User: A tryptophan, the only one in the chain, sits in a loop at the site on this target, a bacterial DUF192 domain-containing protein. The binder is a nanobody, numbered sequentially rather than by an antibody scheme.

Target: MVLEPEGAPPVEVRVEVADTPAARQRGLMFRRHMPRDAGMLFIFPRAEPRSFWMRNTFLALDILFIGADRRVVGVVEHASPLTDDSRAVEADSQYVLEVHAGFARTHSLSTGTPVRFTGLPEE

Starting nanobody: QVQLVESGGGLVQAGGSLRLSCAASGITGRIFYMAWYRQDPGKQRALVARIFSSGRIIYDDSVKGRFTISRDNAKNTVHLQMNSLKPEDTAVYYCNALSVSNPEGYWGQGTQVTVSS

Backbone model:
């Protein structure tokens, strides 16, 4: 997938897709390693508010919430590993991207950033 | 075991009122929001009202000013006060809860609301 921040170079992320209930519930749990340009893309059947937690998740993550219009609607930076604290955005999102912590700041990713999905069905 | 149990549905004349209640039990983790959805035959469920743990509330435009959602956080209970009911409000109403531990959320079995003219 590609994120296109205003005034910064486009960013390509290689994503593993979680598009089933079981895959979304597991997420990146128990993962100890992930390439720095990799992430997980969560795909939901509808745009609704989402809440994520870091239980059983060893990686420190940035969480990008993406609306049905394929624009970032929220960013949670530096979600701490192994916590039950929830990370949530009240805006509707249909997609959620999890990447390494610091990724959003490094690449100037913020609310409003357009997103393109490559190799995924258009929905 | 998670259970969402709706109550308060039934038959009422147009212009009347009903109060729906939903009690949630067995949910692990904090509840991010509770909501009411409605479903018409052959259609997908549609949002009626949502209340977040922050206290922020969203209503569908068709019910604003007539319906009021409220929540008892201590009991994980949500209510929908339905005033000035219209025949168009006839549907099955579902309770919905999103907890931090389950990104898929939880659903009740639904309660029928029928508004006669």
């Amino acid at each position: 997938m590609v994120l296109e921040p205003e005034g910064a170079p486009p960013v390509e992320v290689r994503v593993e897709v979680a598009d089933t209930p079981a895959a979304r519930q597991r997420g990146l749990m128990f993962r100890r390693h992930m390439p720095r340009d990799a992430g997980m893309l969560f795909i939901f059947p509808r745009a609704e508010p989402r809440s994520f937690w870091m239980r059983n998740t060893f990686l420190a993550l940035d969480i990008l919430f993406i609306g049905a219009d394929r624009r970032v609607v929220g960013v949670v930076e530096h979600a701490s590993p192994l916590t039950d604290d929830s990370r949530a955005v009240e805006a509707d999102s249909q997609y959620v991207l999890e990447v390494h912590a610091g990724f959003a700041r490094t690449h100037s990713l913020s609310t409003g950033t357009p997103v393109r999905f490559t190799g995924l069905p258009e929905e | 075991q998670v259970q969402l149990v709706e109550s308060g549905g039934g038959l009422v004349q147009a212009g009347g009122s009903l109060r729906l209640s939903c009690a949630a039990s067995g949910i692990t983790g904090r509840i991010f929001y509770m909501a009411w959805y409605r479903q018409d035959p052959g259609k997908q469920r549609a949002l009626v009202a949502r209340i977040f743990s922050s206290g922020r509330i969203i209503y569908d435009d068709s019910v604003k000013g007539r319906f009021t959602i409220s929540r008892d956080n201590a009991k994980n209970t949500v209510h929908l006060q339905m005033n000035s009911l219209k025949p168009e409000d006839t549907a099955v109403y579902y309770c919905n809860a999103l907890s931090v531990s389950n990104p898929e959320g939880y659903w009740g079995q639904g309660t029928q609301v029928t508004v006669s003219s």

How are its mutations judged?

Model: Each design is compared with the running best. All structures and outcomes are computed, and nothing is measured in a lab.

User: What do F to Y at position 52 in CDR2 and L to V at position 98 in CDR3 do?

Model: The design ranks worse than the start, which remains the running best. One mutation adds a hydroxyl and the other shortens a hydrophobic side chain, but neither design has a reliable pose to explain the difference.

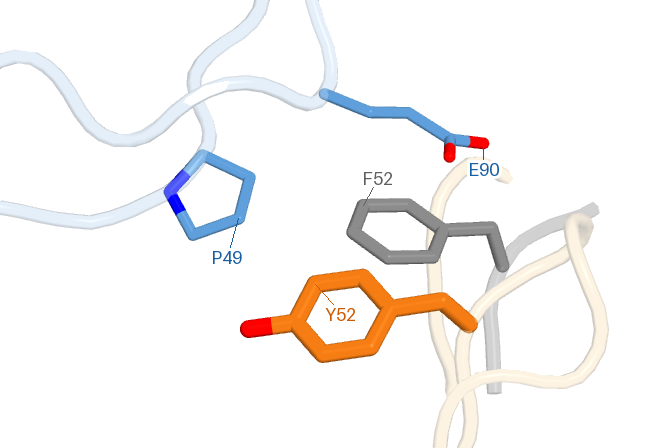
F to Y at position 52 near target P49 and E90, with the old side chain gray, the new one orange and the target blue. Each close-up shows one of several predicted models, with close polar atoms joined by dashes; the discussion ignores those that don't recur across predictions.

User: And E to D at position 104, in CDR3?

Model: It ranks better and becomes the running best. A well-defined pose emerges, with D104 resting against target P21 and forming a salt bridge with target R24. Both residues are acidic, so aspartate's shorter reach probably suits this spot.

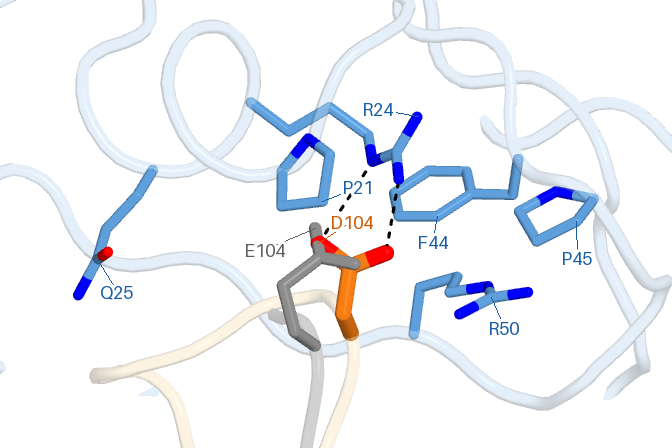
E to D at position 104, near target P21, R24 and F44.

User: What about S to T at position 101, in CDR3?

Model: It ranks about the same and is not kept. The extra methyl preserves contact with the target's tryptophan, W53, while a backbone hydrogen bond to target Q25 disappears, as does binder T28's contact with W53.

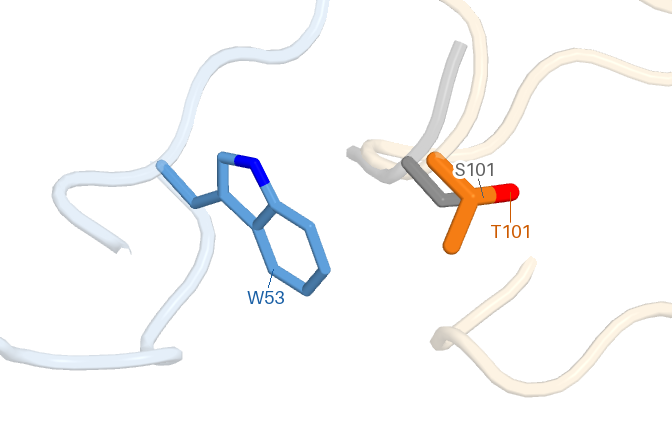
S to T at position 101, beside target W53.

User: How about Y to H at position 33 in CDR1, with L to G at position 98?

Model: This pair ranks far higher and is carried forward. H33 lies against target P49 as tyrosine did, while G98 gives up leucine's contacts with target R50 and S51. Binder V100 gains a backbone hydrogen bond to S51, binder R56 gains one to the backbone of target E90, and D104 reaches target F44, though binder Y37 loses its bond to target E48. Smaller side chains may let the loops settle closer, but neither mutation can be credited alone.

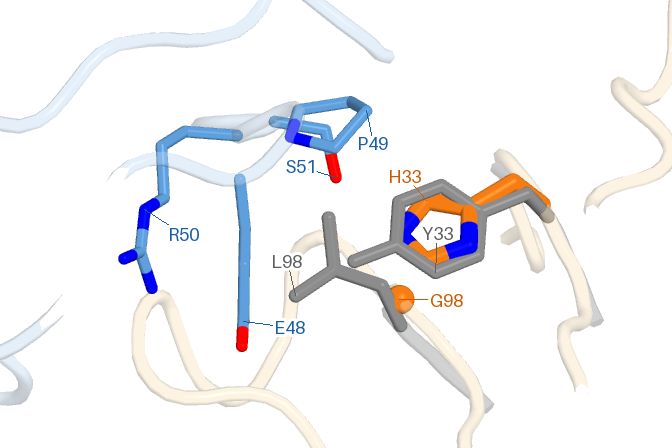
L to G at position 98 and Y to H at position 33, near target E48, P49, R50 and S51.

User: What happens with D to N at position 104?

Model: It is expected to hurt badly. Aspartate touches target P21 and F44 and pairs with R24, whereas asparagine leaves no dependable pose. Their shapes are nearly identical, which points to the negative charge as important.

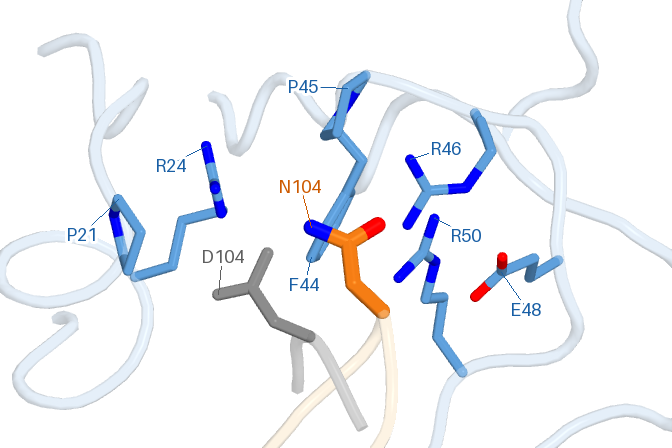
D to N at position 104, overlaid on the earlier pose near target P21, R24 and F44.

User: And V to L at position 100 in CDR3, with D to Y at position 104?

Model: The design ranks far lower. V100 nestles among target S51, F52, W53 and S86, and D104 pairs with R24, but the variant cannot be placed reliably. Added bulk and lost charge could both contribute.

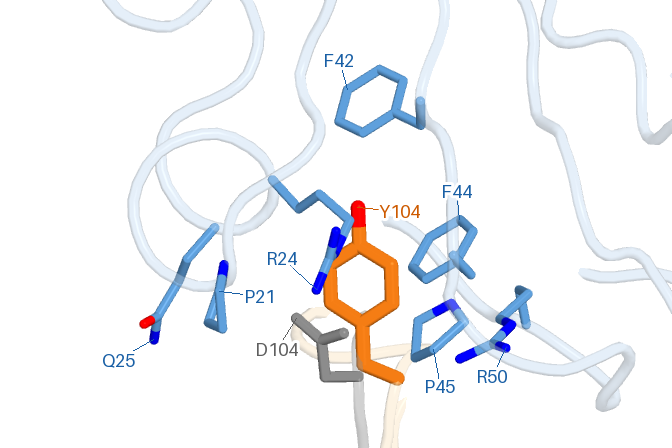
D to Y at position 104, overlaid on the earlier pose near target P21, R24 and F44.

User: What of H back to Y at position 33, with N to G at position 102 in CDR3?

Model: It ranks worse and is dropped. Y33 keeps target P49 and adds a hydrogen bond to target E48, while position 102 remains peripheral. Binder R50 gains a salt bridge to target D92, but binder T28, F32 and V100 lose their packing against target W53, V89 and S51, respectively. The new polar contacts apparently do not make up for that.

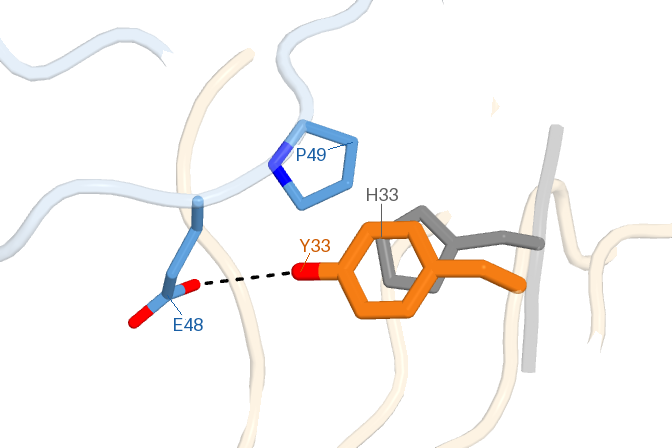
H to Y at position 33, beside target E48 and P49.

User: What does F to W at position 32, in CDR1, do?

Model: It is expected to hurt a great deal. Phenylalanine fits among target P49, S51, A88, V89 and E90. Tryptophan picks up target R50 but loses V89, while binder R56 loses its hydrogen bond and packing with E90, and T28 leaves W53. The larger ring may push neighbouring contacts out of place.

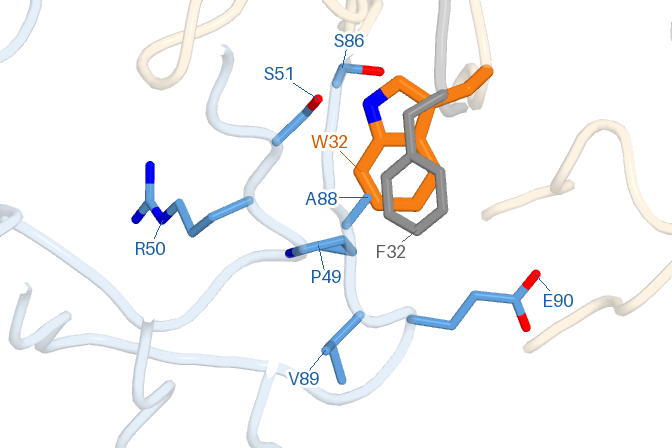
F to W at position 32, among target P49, S51, A88, V89 and E90.

User: And R to Y at position 30 in CDR1, with R to S at position 56 in CDR2?

Model: The pair ranks higher, giving a new running best. R30 has no lasting target contact, whereas Y30 lies against target S86. S56 replaces arginine's salt bridge and other contacts to target E90 with a hydrogen bond. Either mutation could be responsible, but that salt bridge looks dispensable.

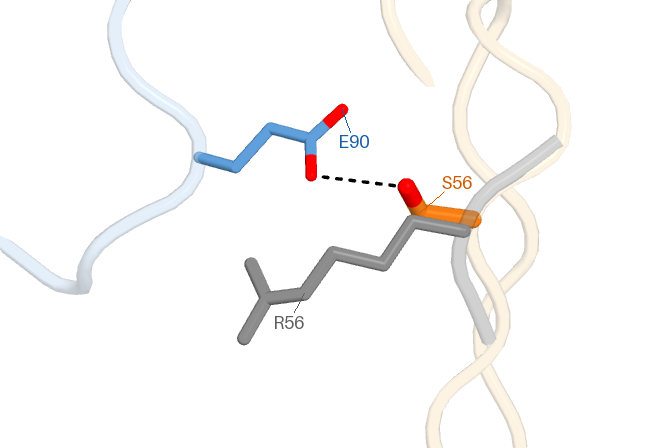
R to S at position 56, beside target E90.

User: How do F to Y at position 32 and S to R at position 101 fare?

Model: They rank far worse, with no trustworthy pose. One adds a hydroxyl to the ring lying between target P49 and V89, and the other puts a long, charged side chain by target W53. Either might disturb the fit.

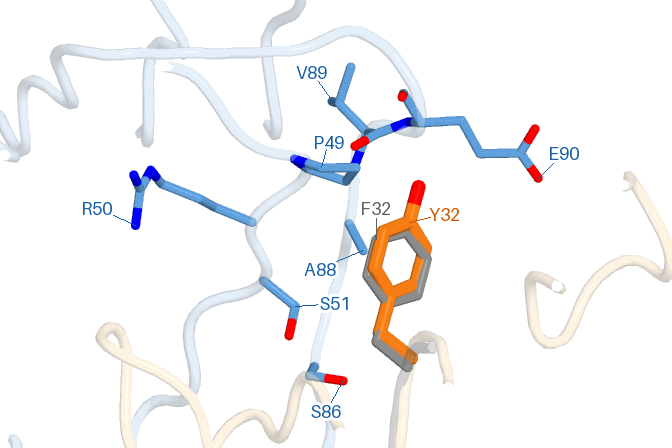
F to Y at position 32, among target P49, S51, A88, V89 and E90.

User: What about F to K at position 52, with S to H at position 99 in CDR3?

Model: These are expected to hurt substantially, and the pose becomes uncertain. Binder F52 covers target P49 and E90, while binder S99 only grazes target S51. Lysine could pair with E90 but lacks a flat face for the proline, and histidine may crowd CDR3.

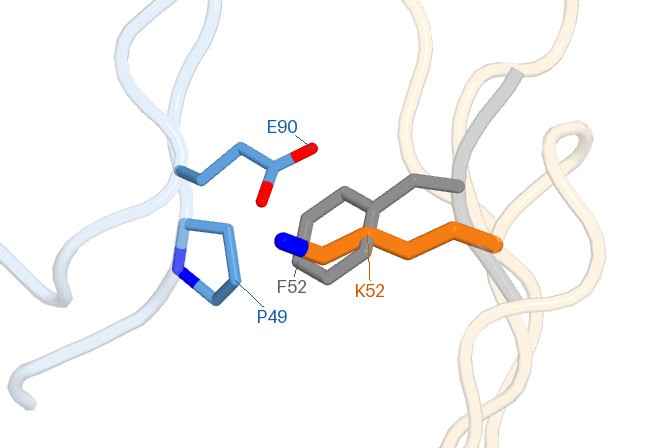
F to K at position 52, near target P49 and E90.

User: And S to R at position 101 alone?

Model: It ranks far lower. Arginine retains serine's contacts with target Q25 and W53 but brings a positive charge close to target R55. Binder T28 loses W53, and binder P103 loses target F52. Repulsion and bulk are plausible causes, since the small, neutral threonine is tolerated in an earlier design.

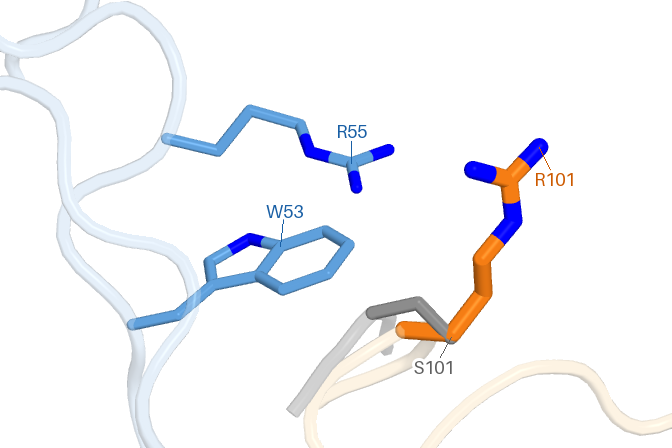
S to R at position 101, near target W53 and R55.

User: What comes of G to A at position 29 and Y to W at position 30, both in CDR1?

Model: The design ranks much worse and has no clear pose. G29 only brushes target W53, and Y30 touches target S86. The loop may need glycine's flexibility or lack room for tryptophan.

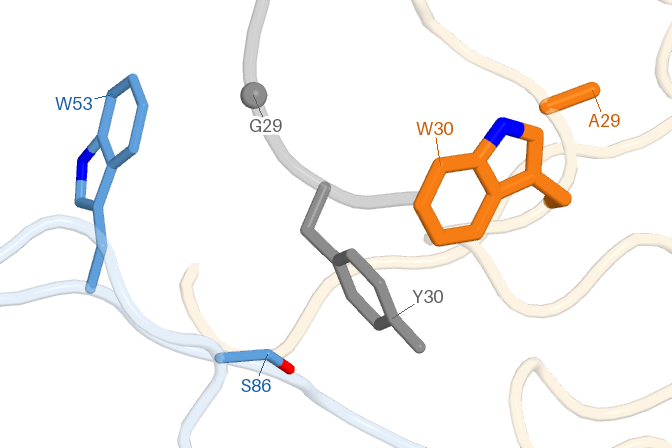
Y to W at position 30 and G to A at position 29, overlaid on the earlier pose near target W53 and S86.

User: How about G to I at position 29, with V to D at position 100?

Model: This ranks far lower, again without a reliable placement. Aspartate puts a charge where valine meets the rings of target F52 and W53, which is probably costly. Isoleucine may also strain CDR1.

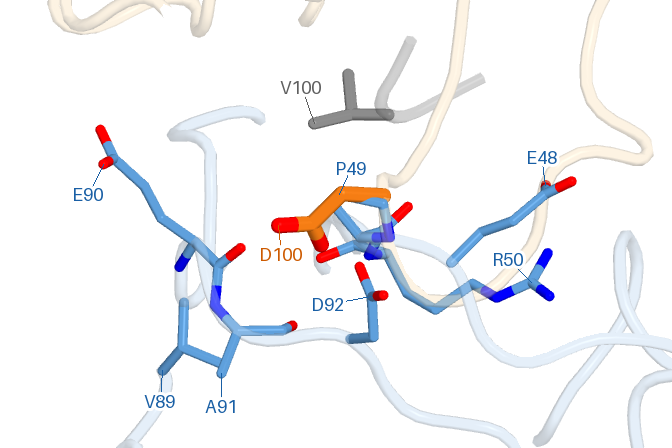
V to D at position 100, overlaid on the earlier pose, with target P49, R50, V89 and E90 drawn.

User: And Y to P at position 30, with P to V at position 103 in CDR3?

Model: The pair is expected to hurt severely. P30 loses target S86. Binder P103 touches target R24, Q25, F44 and F52 and makes a backbone hydrogen bond to target R50, but valine keeps only Q25. Binder F32 gains that R50, while T28 loses W53 and V100 loses its S51 bond and its contact with target F52. Proline at 103 may shape CDR3, though its effect is not isolated.

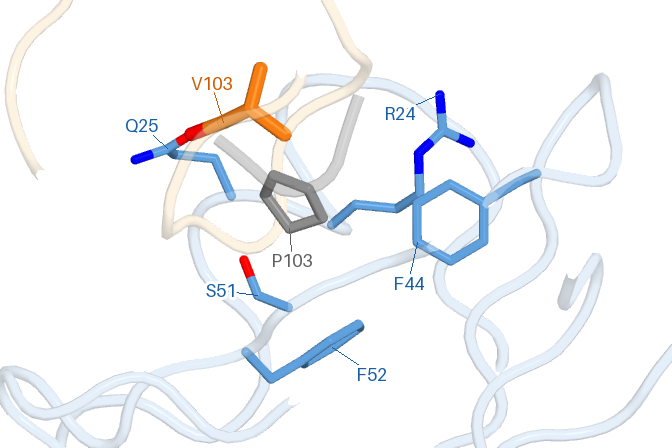
P to V at position 103, near target R24, Q25, F44 and F52.

User: What do F to Y at position 32 and S to R at position 54, in CDR2, give?

Model: They rank far worse, leaving the pose unresolved. Binder S54 hydrogen-bonds to target E90, which F32 also touches. Arginine offers a complementary charge but may be too long, and the added hydroxyl at 32 is equally suspect.

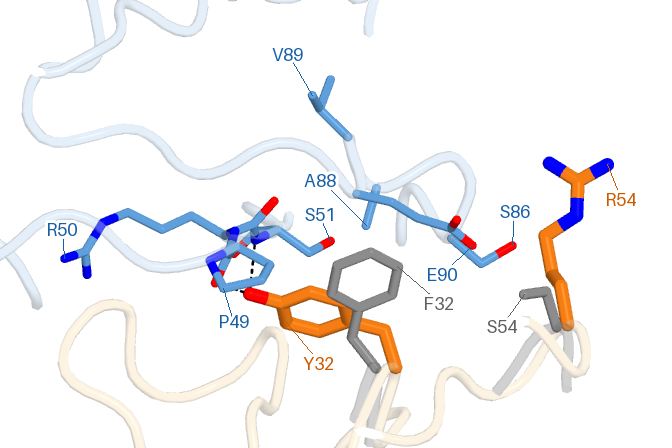
F to Y at position 32 and S to R at position 54, near target P49, V89 and E90.

User: And F to Y at position 32, with V to T at position 100?

Model: The ranking is much lower. Y32 keeps target P49, S51 and A88 but loses V89 and E90. T100 keeps target F52, W53 and S86 but loses both its packing and its backbone bond with S51. Each mutation adds a hydroxyl where a nonpolar group may fit better.

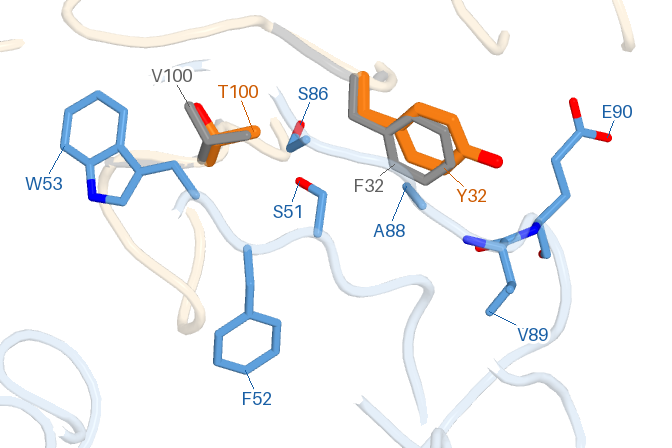
F to Y at position 32 and V to T at position 100, near target S51, F52, W53 and V89.

User: What about R to S at position 50 in CDR2, with D to K at position 104?

Model: This is expected to hurt heavily, and no firm pose remains. Serine removes the long side chain that touches target P49, while lysine reverses the charge facing target R24. Repulsion there would fit the asparagine result, though both mutations may matter.

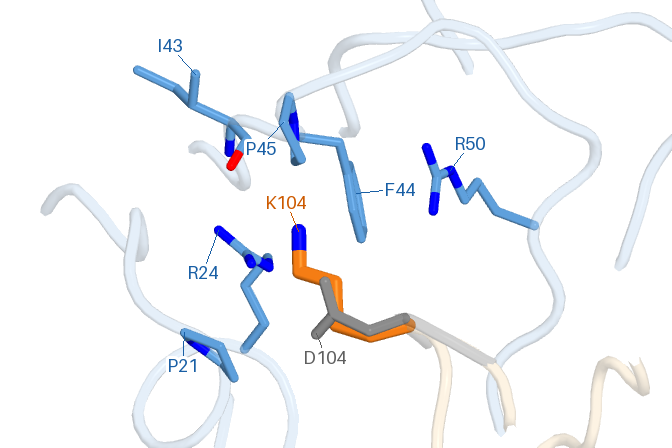
D to K at position 104, overlaid on the earlier pose near target P21, R24 and F44.

User: And V to L at position 100 alone?

Model: It ranks far worse. Leucine keeps valine's packing against target S51, F52, W53 and S86, and binder F32 gains target R50, but the backbone hydrogen bond to S51 is lost. The longer side chain may hold the two backbones apart.

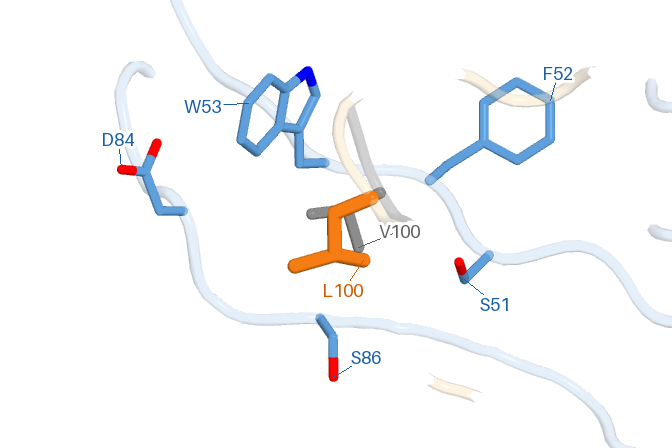
V to L at position 100, among target S51, F52, W53 and S86.

User: Which design ranks highest overall?

Model: The one carrying Y30, H33, S56, G98 and D104. It ranks far better than the start, with a confidently predicted interface.

Its sequence: QVQLVESGGGLVQAGGSLRLSCAASGITGYIFHMAWYRQDPGKQRALVARIFSSGSIIYDDSVKGRFTISRDNAKNTVHLQMNSLKPEDTAVYYCNAGSVSNPDGYWGQGTQVTVSS

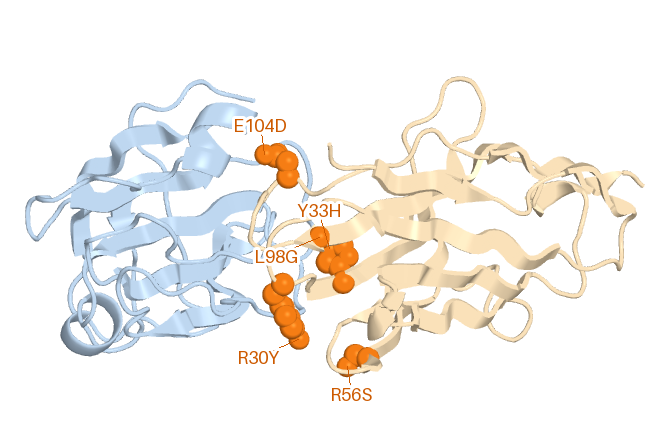
The final complex, with the target pale blue, the binder pale orange and side chains differing from the start as orange spheres.

User: So what does this target want from a binder?

Model: In CDR3, the predictions favor a short acid at 104 facing target R24, proline at 103 against target F44 and F52, and valine at 100 beside target W53, with its backbone bonded to S51. Position 101 suits a small, neutral residue.

In CDR1 and CDR2, they favor phenylalanine at 32 between target P49 and V89, with binder H33, R50 and F52 around P49, and serines at 54 and 56 bonding to target E90. Binder T28 and Y30 add contacts to target W53 and S86. Support for Y30, H33, S56 and G98 comes only from paired mutations.

The predictions argue against removing the charge at 104, placing arginine at 101 near target R55, or enlarging 32 or 100. Less certainly, they also disfavor polar groups at 32 and 100 and replacing the glycine at 29.